# Shaping a minibinder against a HigA2-like helix-turn-helix protein

The target, a HigA2-like helix-turn-helix domain-containing protein from Gammaproteobacteria: MTLKMQAFANVWDVLEPDPVIRANLKLRSALMLEITKWFEASGYTQKDAAAVLGTTQSRLNDVLKGKIDRCTIDRLVNMLETAGQHVSFSLAKAA

The starting design, a 75-residue minibinder: DELLEKIDELIKEIEEADEDDGFDIIEKIIKLAAKSKEKEKFFKIVFKKLPNAKSSKKRQRNYQMKFRILVSKNQ

Predicted structure:
Amino acid sequence: MTLKMQAFANVWDVLEPDPVIRANLKLRSALMLEITKWFEASGYTQKDAAAVLGTTQSRLNDVLKGKIDRCTIDRLVNMLETAGQHVSFSLAKAA
Amino acid sequence: DELLEKIDELIKEIEEADEDDGFDIIEKIIKLAAKSKEKEKFFKIVFKKLPNAKSSKKRQRNYQMKFRILVSKNQ
């Protein structure tokens, strides 16, 4: 039985009234969650995972601890692509 | 119920904690909720109550991200 993450997708709607900042937080949080899922499934130590992701242990630890204020979309995308995961985006009208 | 009362106590403790201790308390909350047969109900309750822990905007963003990570692990 899978917990539906839709119930929690609205946290940024509650916490961040600025829609531009909110959209950025939604993207960062999704990328951080994917890295965390990859790490948990990998069986790697944090040291080995950081090497595979092309990053430092400190930056990986920030992702795993949930320190979203210390993570940028640029670095998160680079981590996923380095690990062989393809990140793609599509645009939709906000209205 | 007794679990809800404990969750409320822990959320109040987050308000007085530094950020690192706050992360540890959130982990305790999720571990407690995950033991329940109704864990998804309690995850939703925690989601609604966590913003009530007074903290800076920056810290609250970090706490909410930690919550999402922990819930994802408990599927």
């Amino acid at each position: 039985m899978t917990l539906k993450m839709q119930a929690f997708a609205n946290v940024w709607d509650v916490l961040e009234p600025d829609p531009v900042i909110r959209a950025n937080l939604k993207l960062r949080s999704a990328l951080m969650l994917e890295i965390t899922k990859w790490f948990e499934a990998s069986g790697y130590t944090q040291k080995d995972a950081a090497a595979v992701l092309g990053t430092t242990q400190s930056r990986l630890n920030d992702v795993l601890k949930g320190k979203i204020d210390r993570c940028t979309i640029d670095r998160l995308v680079n981590m996923l692509e380095t690990a062989g995961q393809h990140v793609s985006f599509s645009l939709a009208k906000a209205a | 119920d007794e679990l809800l009362e404990k969750i409320d106590e822990l959320i109040k403790e987050i308000e007085e904690a530094d950020e690192d201790d706050g992360f540890d308390i959130i982990e305790k909350i999720i571990k407690l909720a995950a033991k329940s047969k109704e864990k998804e109900k309690f995850f939703k309750i925690v989601f609604k109550k966590l913003p009530n822990a007074k903290s800076s905007k920056k810290r609250q963003r970090n706490y909410q991200m930690k919550f999402r990570i922990l819930v994802s692990k408990n599927q």

The site is mostly helical. It includes a hydrophobic surface around target Phe8, Val11, Trp12, Leu15, Leu25 and Met32, and a charged stretch from Lys65 to Arg70 containing a short loop. Every structure here is computed, and each effect reflects how a prediction model rates the interface, with nothing measured.

## 1. F23L and R61F

Problem: Binder Phe23, in helix 2, rests against target Lys67. Arg61, in helix 4, touches target Trp12 and Leu25 and forms a salt bridge with Glu16. What do F23L and R61F do together?

Solution: The pair is predicted to strengthen binding and enters the working design. Leu23 still meets target Lys67, while Phe61 lies against Trp12, Leu15, Glu16 and Leu25. Hydrophobic packing may compensate for the lost salt bridge, but neither mutation can be credited alone.

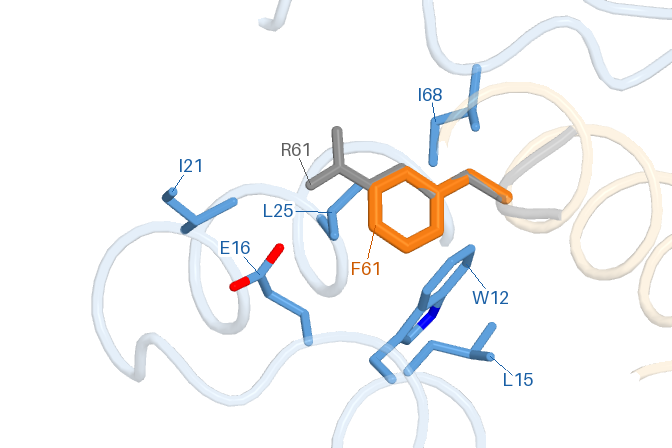
R61F near target Trp12, Leu15, Glu16 and Leu25, with the old side chain gray, the new one orange and target residues blue. Each close-up shows one of several predicted models, with close polar atoms joined by dashes; some don't hold up in repeat predictions, and the text doesn't count them.

## 2. K66I and F67M

Problem: In binder helix 4, Lys66 touches target Lys65 and hydrogen-bonds to the backbone of Leu64, while Phe67 meets target Phe8. How do K66I and F67M fare?

Solution: They are predicted to weaken binding greatly and are dropped. No reliable pose emerges. Isoleucine cannot make lysine's hydrogen bond and methionine lacks an aromatic ring, so either loss could matter.

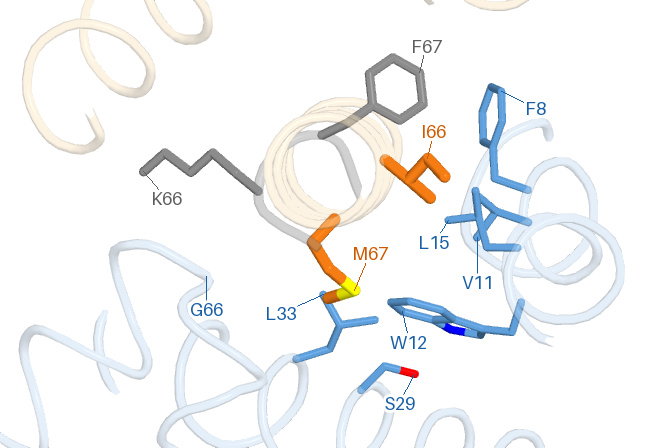
K66I and F67M laid onto the earlier design's pose, near target Phe8, Val11, Trp12 and Gly66.

## 3. Q64M

Problem: Binder Gln64, in helix 4, lies against target Val11 and Leu15. What follows from Q64M?

Solution: Stronger binding is predicted, and Met64 is kept. It touches the same residues, so the likely gain is chemical: a nonpolar side chain suits valine and leucine better than an amide that prefers water.

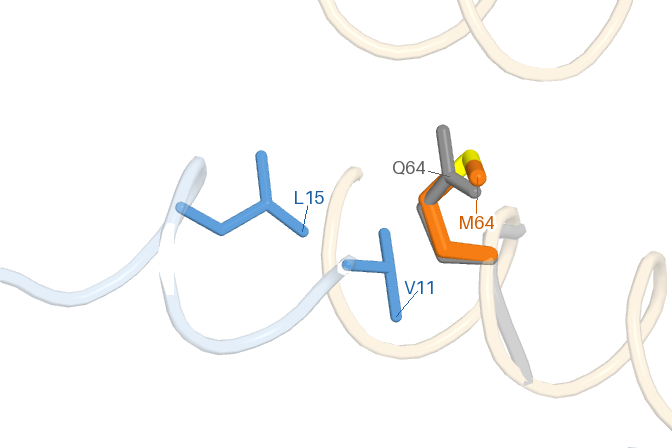
Q64M beside target Val11 and Leu15.

## 4. F47S and M65G

Problem: Binder Phe47, in helix 3, contacts target Phe8 and Val11. Met65, in helix 4, sits among target Trp12, Ser29, Met32, Leu33, Gly66 and Ile68. What happens with F47S and M65G?

Solution: Predicted binding weakens sharply, and both are discarded. The binder cannot be placed with confidence. Glycine probably empties the methionine's pocket and loosens the helix, though serine also removes hydrophobic surface.

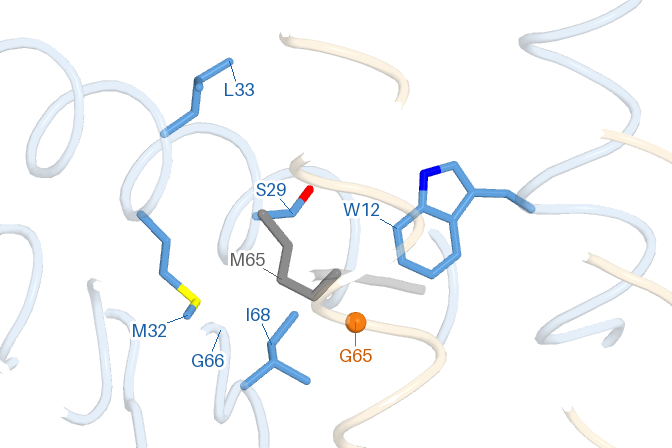
M65G among target Trp12, Ser29, Met32, Leu33, Gly66 and Ile68.

## 5. N62Q

Problem: Binder Asn62, in helix 4, touches target Lys67 and Asp69, hydrogen-bonding to the backbone of Ile68 and Asp69 and to the Asp69 side chain. What does N62Q do?

Solution: It is predicted to weaken binding severely, so Asn62 stays. There is no dependable pose to inspect, but glutamine's extra carbon plausibly carries the amide out of register with the target backbone.

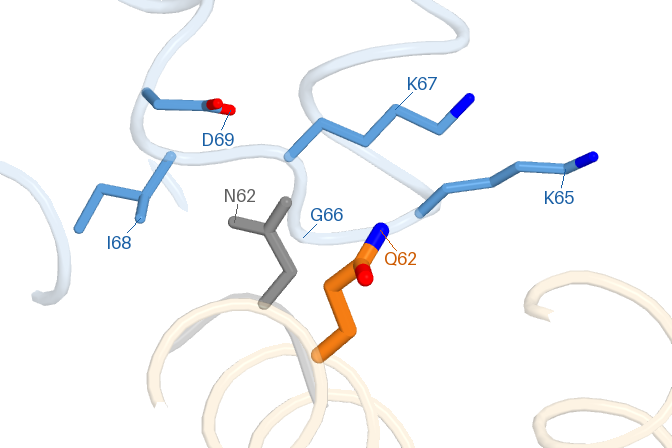
N62Q beside the target stretch from Lys65 to Asp69.

## 6. D20T

Problem: Binder Asp20, in helix 2, forms a salt bridge with target Lys67. What is the effect of D20T?

Solution: Binding is predicted to weaken, and Asp20 remains. Thr20 finds no lasting partner on the target, suggesting that the charge pair contributes.

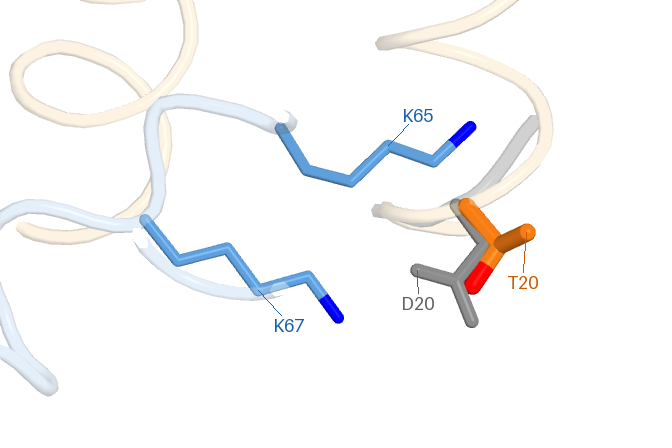
D20T near target Lys65 and Lys67.

## 7. F47E

Problem: F47E puts an acid where the binder's helix 3 phenylalanine meets target Phe8 and Val11. How does the interface respond?

Solution: Predicted binding is about the same, and the working design keeps Phe47. Glu47 still touches target Phe8 but loses Val11. The ring appears dispensable, which points toward M65G as the trouble in trial 4 without proving it.

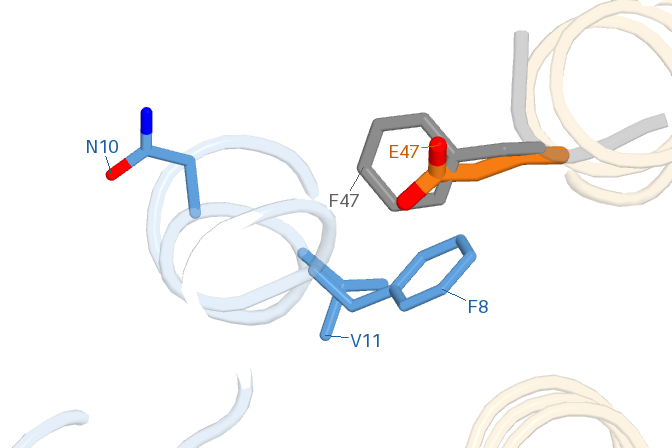
F47E near target Phe8, Asn10 and Val11.

## 8. R68L

Problem: Binder Arg68, in helix 4, touches target Ala9 and Leu33 and hydrogen-bonds to Ser29. What comes of R68L?

Solution: This mutation is predicted to strengthen binding and is carried forward. Leu68 settles against target Val11 and Trp12, and binder Phe43 picks up target Leu3. Leucine probably fits this hydrophobic surface without the cost of partly burying a charge.

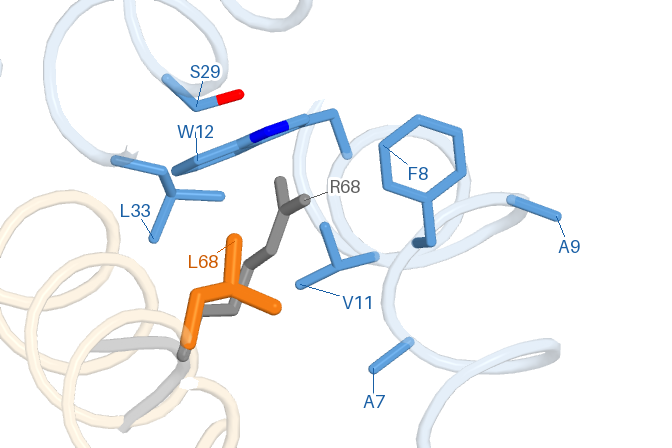
R68L among target Phe8, Ala9, Val11, Trp12, Ser29 and Leu33.

## 9. K44E

Problem: Binder Lys44, in helix 3, has no persistent target contact in the working design. What does reversing its charge with K44E do?

Solution: Little changes in predicted binding, and Lys44 stays. Glu44 only grazes target Phe8, so neither charge seems to have an important partner.

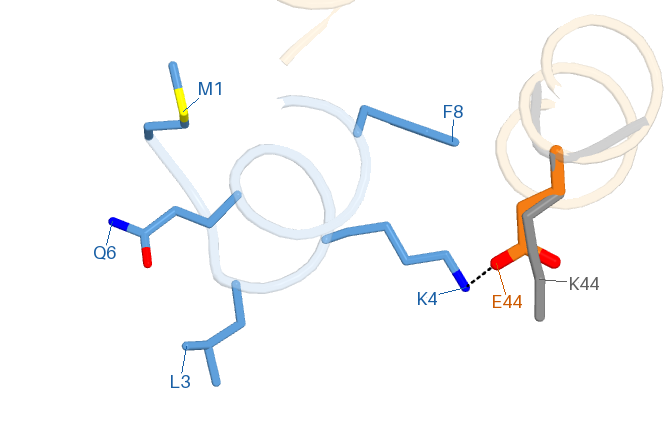
K44E near target Leu3, Lys4 and Phe8.

## 10. F61Y

Problem: Binder Phe61 lies against target Trp12, Leu15, Glu16 and Leu25. What happens when F61Y adds a hydroxyl?

Solution: Binding is predicted to hold level, and the mutation is not adopted. Tyr61 keeps the hydrophobic contacts and hydrogen-bonds to target Glu16, while binder Val71 gains target Met5. The new bond may merely replace bonds to water.

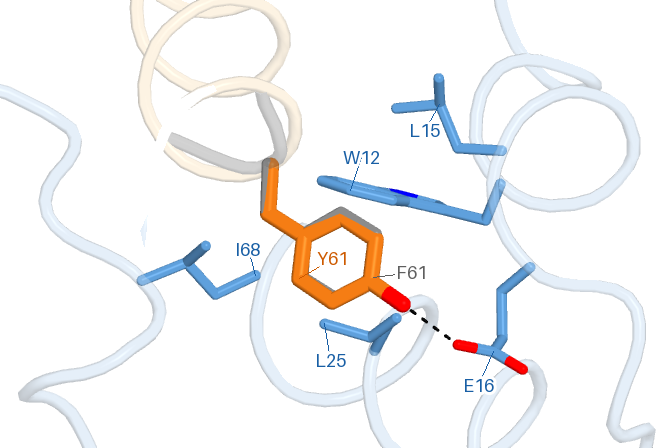
F61Y beside target Trp12, Leu15, Glu16 and Leu25.

## 11. D24T

Problem: Binder Asp24, in helix 2, makes a salt bridge with target Lys65. How does D24T fare?

Solution: It leaves predicted binding essentially unchanged, and Asp24 is retained. Thr24 has no stable target contact, and binder Phe43 leaves target Leu3. The contacts do not explain why this bridge matters less than Asp20's.

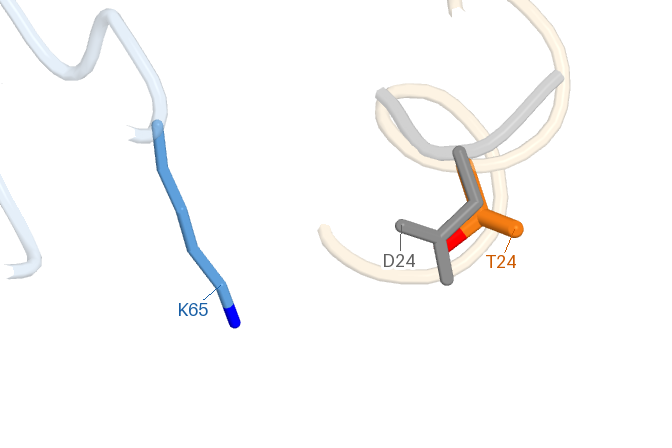
D24T near target Lys65.

## 12. F61R

Problem: F61R restores the binder's original arginine in place of the ring touching target Trp12, Leu15, Glu16 and Leu25. What should we expect?

Solution: No clear change in binding is predicted, so Phe61 stays. Arg61 touches target Trp12 and Leu25 and regains the Glu16 salt bridge, apparently an even trade. This hints that F23L mattered in trial 1, although the surrounding design has since changed.

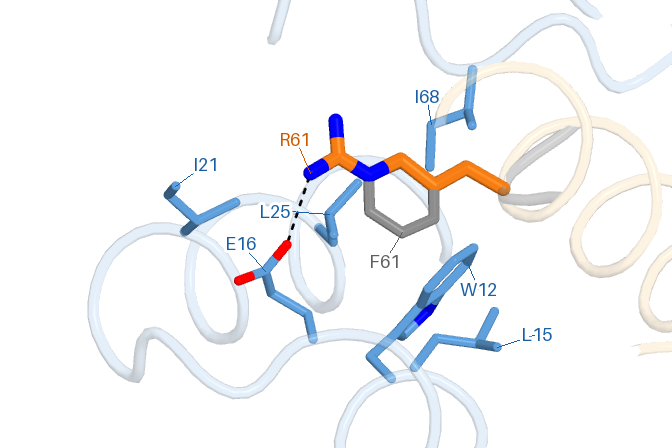
F61R near target Trp12, Leu15, Glu16 and Leu25.

## 13. L23Y

Problem: Binder Leu23, in helix 2, leans on target Lys67. What does L23Y bring?

Solution: Weaker binding is predicted, and leucine remains. Tyr23 still touches target Lys67, but binder Lys66 loses its bond to the target Leu64 backbone, and binder Lys39 approaches the like charge of target Lys4. The larger ring may shift how the binder sits.

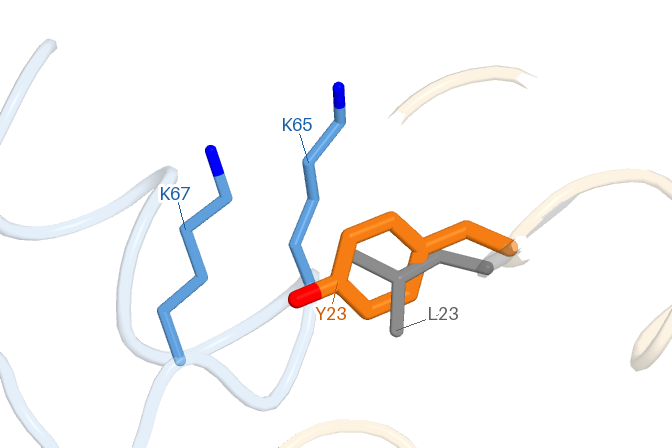
L23Y beside target Lys65 and Lys67.

## 14. N62F

Problem: Binder Asn62 touches target Lys67 and hydrogen-bonds with Ile68 and Asp69. What results from N62F?

Solution: It is predicted to weaken binding by a wide margin and is rejected. Phe62 contacts target Lys67 and Asp69, but the hydrogen bonds vanish, which is the likely cause. New salt bridges from binder Glu19 to target Lys67 and Arg70 do not make up the difference.

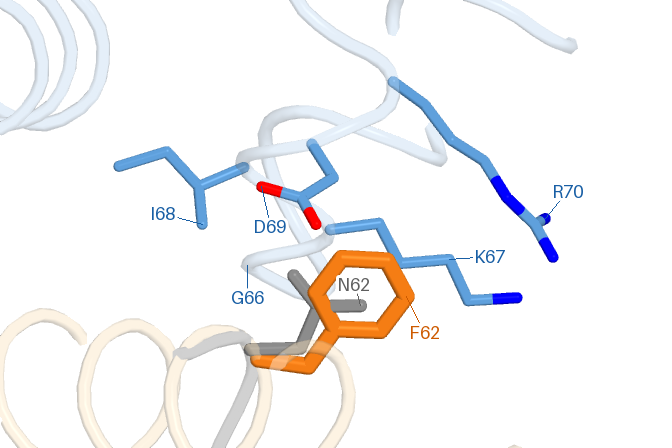
N62F beside target Lys67, Ile68, Asp69 and Arg70.

## 15. Q60L and I69W

Problem: In binder helix 4, Gln60 brushes target Leu15, and Ile69 lightly contacts target Leu33, Thr36, Val63, Leu64 and Gly66. What do Q60L and I69W do?

Solution: Much weaker binding is predicted, and neither is kept. The binder's placement becomes uncertain. Tryptophan may be too large for the space at position 69, but its effect is not separated from that of Q60L.

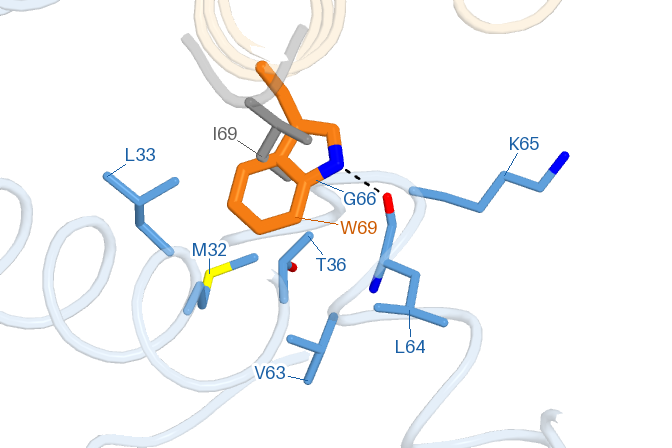
I69W among target Leu33, Thr36, Val63, Leu64 and Gly66.

## 16. F61Y and N62H

Problem: Binder Phe61 covers the target patch around Trp12 and Leu15, while Asn62 bonds to target Ile68 and Asp69. How do F61Y and N62H fare together?

Solution: They are predicted to weaken binding, leaving the working design as it is. Tyr61 hydrogen-bonds to target Glu16 and the Leu15 backbone. His62 keeps a bond to the target Asp69 side chain but loses those to the backbone. Since F61Y alone is neutral, histidine is the likelier cause.

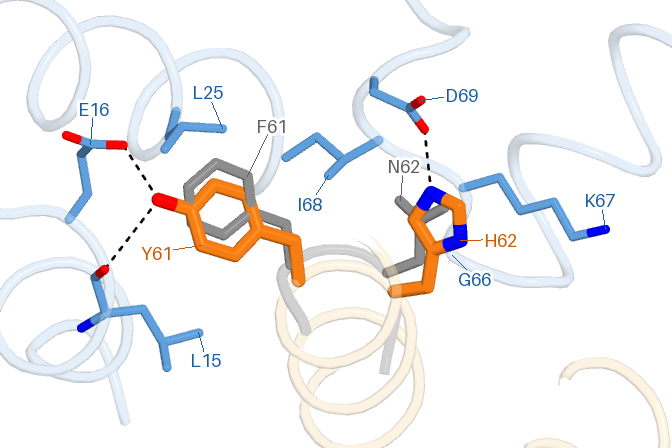
F61Y and N62H near target Leu15, Glu16, Lys67, Ile68 and Asp69.

## 17. Q60R and Q75S

Problem: Binder Gln60 skims target Leu15, and Gln75, in the terminal loop, just reaches target Lys4. What follows from Q60R and Q75S?

Solution: Predicted binding hardly moves, and both glutamines stay. Arg60 remains marginal against target Leu15, while Ser75 rests on target Lys4. Salt bridges form from binder Glu40 to target Lys4 and from binder Lys58 to target Asp69, but may be too exposed to add much.

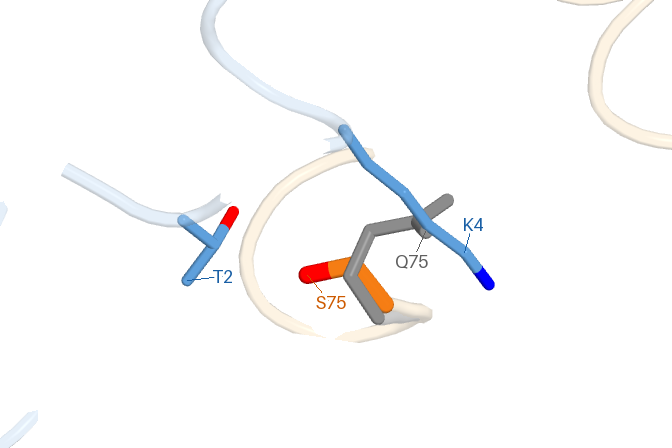
Q75S near target Thr2 and Lys4.

## 18. K66Y

Problem: Binder Lys66, in helix 4, touches target Lys65 and hydrogen-bonds to the Leu64 backbone. What is the effect of K66Y?

Solution: It is predicted to strengthen binding and joins the working design. Tyr66 gives up that bond and lies against target Lys65 and Gly66. Binder Leu68 also gains target Phe8, and binder Glu40 pairs with target Lys4. The ring may cover the loop better while removing a positive charge beside the target's lysines.

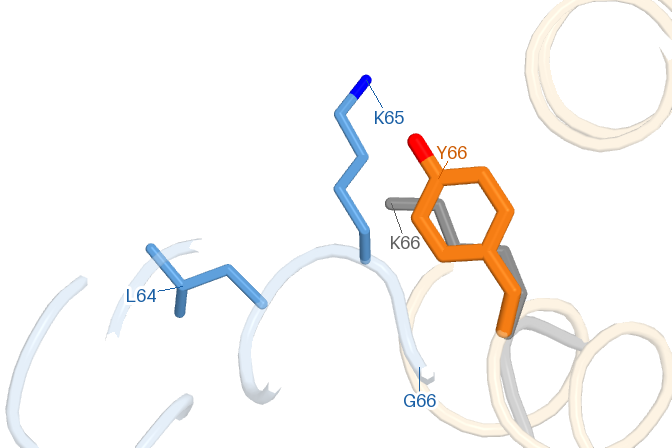
K66Y beside target Leu64, Lys65 and Gly66.

## What this target wants

The best design carries F23L, R61F, Q64M, K66Y and R68L: DELLEKIDELIKEIEEADEDDGLDIIEKIIKLAAKSKEKEKFFKIVFKKLPNAKSSKKRQFNYMMYFLILVSKNQ

Its interface is modelled with confidence, and it is predicted to bind far more strongly than the starting design.

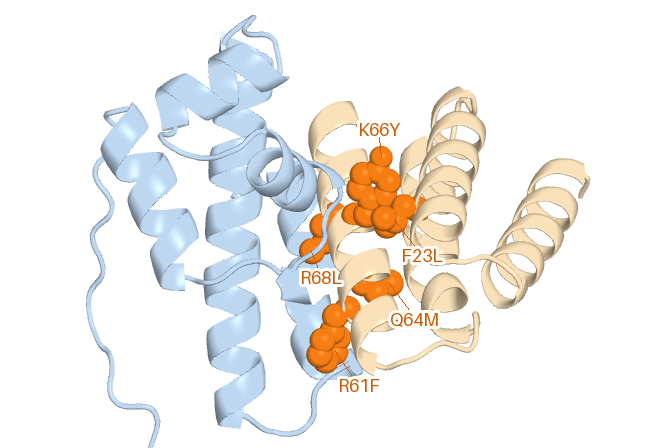
The final complex, with the target pale blue, the binder pale orange and side chains that differ from the start as orange spheres.

The predictions favor an interface carried by binder helix 4. Position 62 calls for asparagine, whose short amide reaches the backbone of target Ile68 and Asp69. Glutamine, phenylalanine and the histidine-containing pair all weaken predicted binding.

Around that polar anchor, they favor largely nonpolar side chains: Met64 against target Val11 and Leu15, Tyr66 over target Lys65 and Gly66, and Leu68, which ends up against target Met5 and Phe8. Binder Met65 fills a broad pocket and Phe67 meets target Phe8. Both look worth preserving, though each is changed only as part of a pair.

On binder helix 2, the predictions prefer aspartate at 20 and leucine over tyrosine at 23, both facing target Lys67. Position 61 accepts phenylalanine, tyrosine or arginine, and positions 24, 44 and 47 tolerate the single mutations tried.

They argue against disturbing Asn62's backbone hydrogen bonds, removing Asp20's charge, returning glutamine or arginine to positions 64 and 68 respectively and, more tentatively, placing glycine at 65 or tryptophan at 69.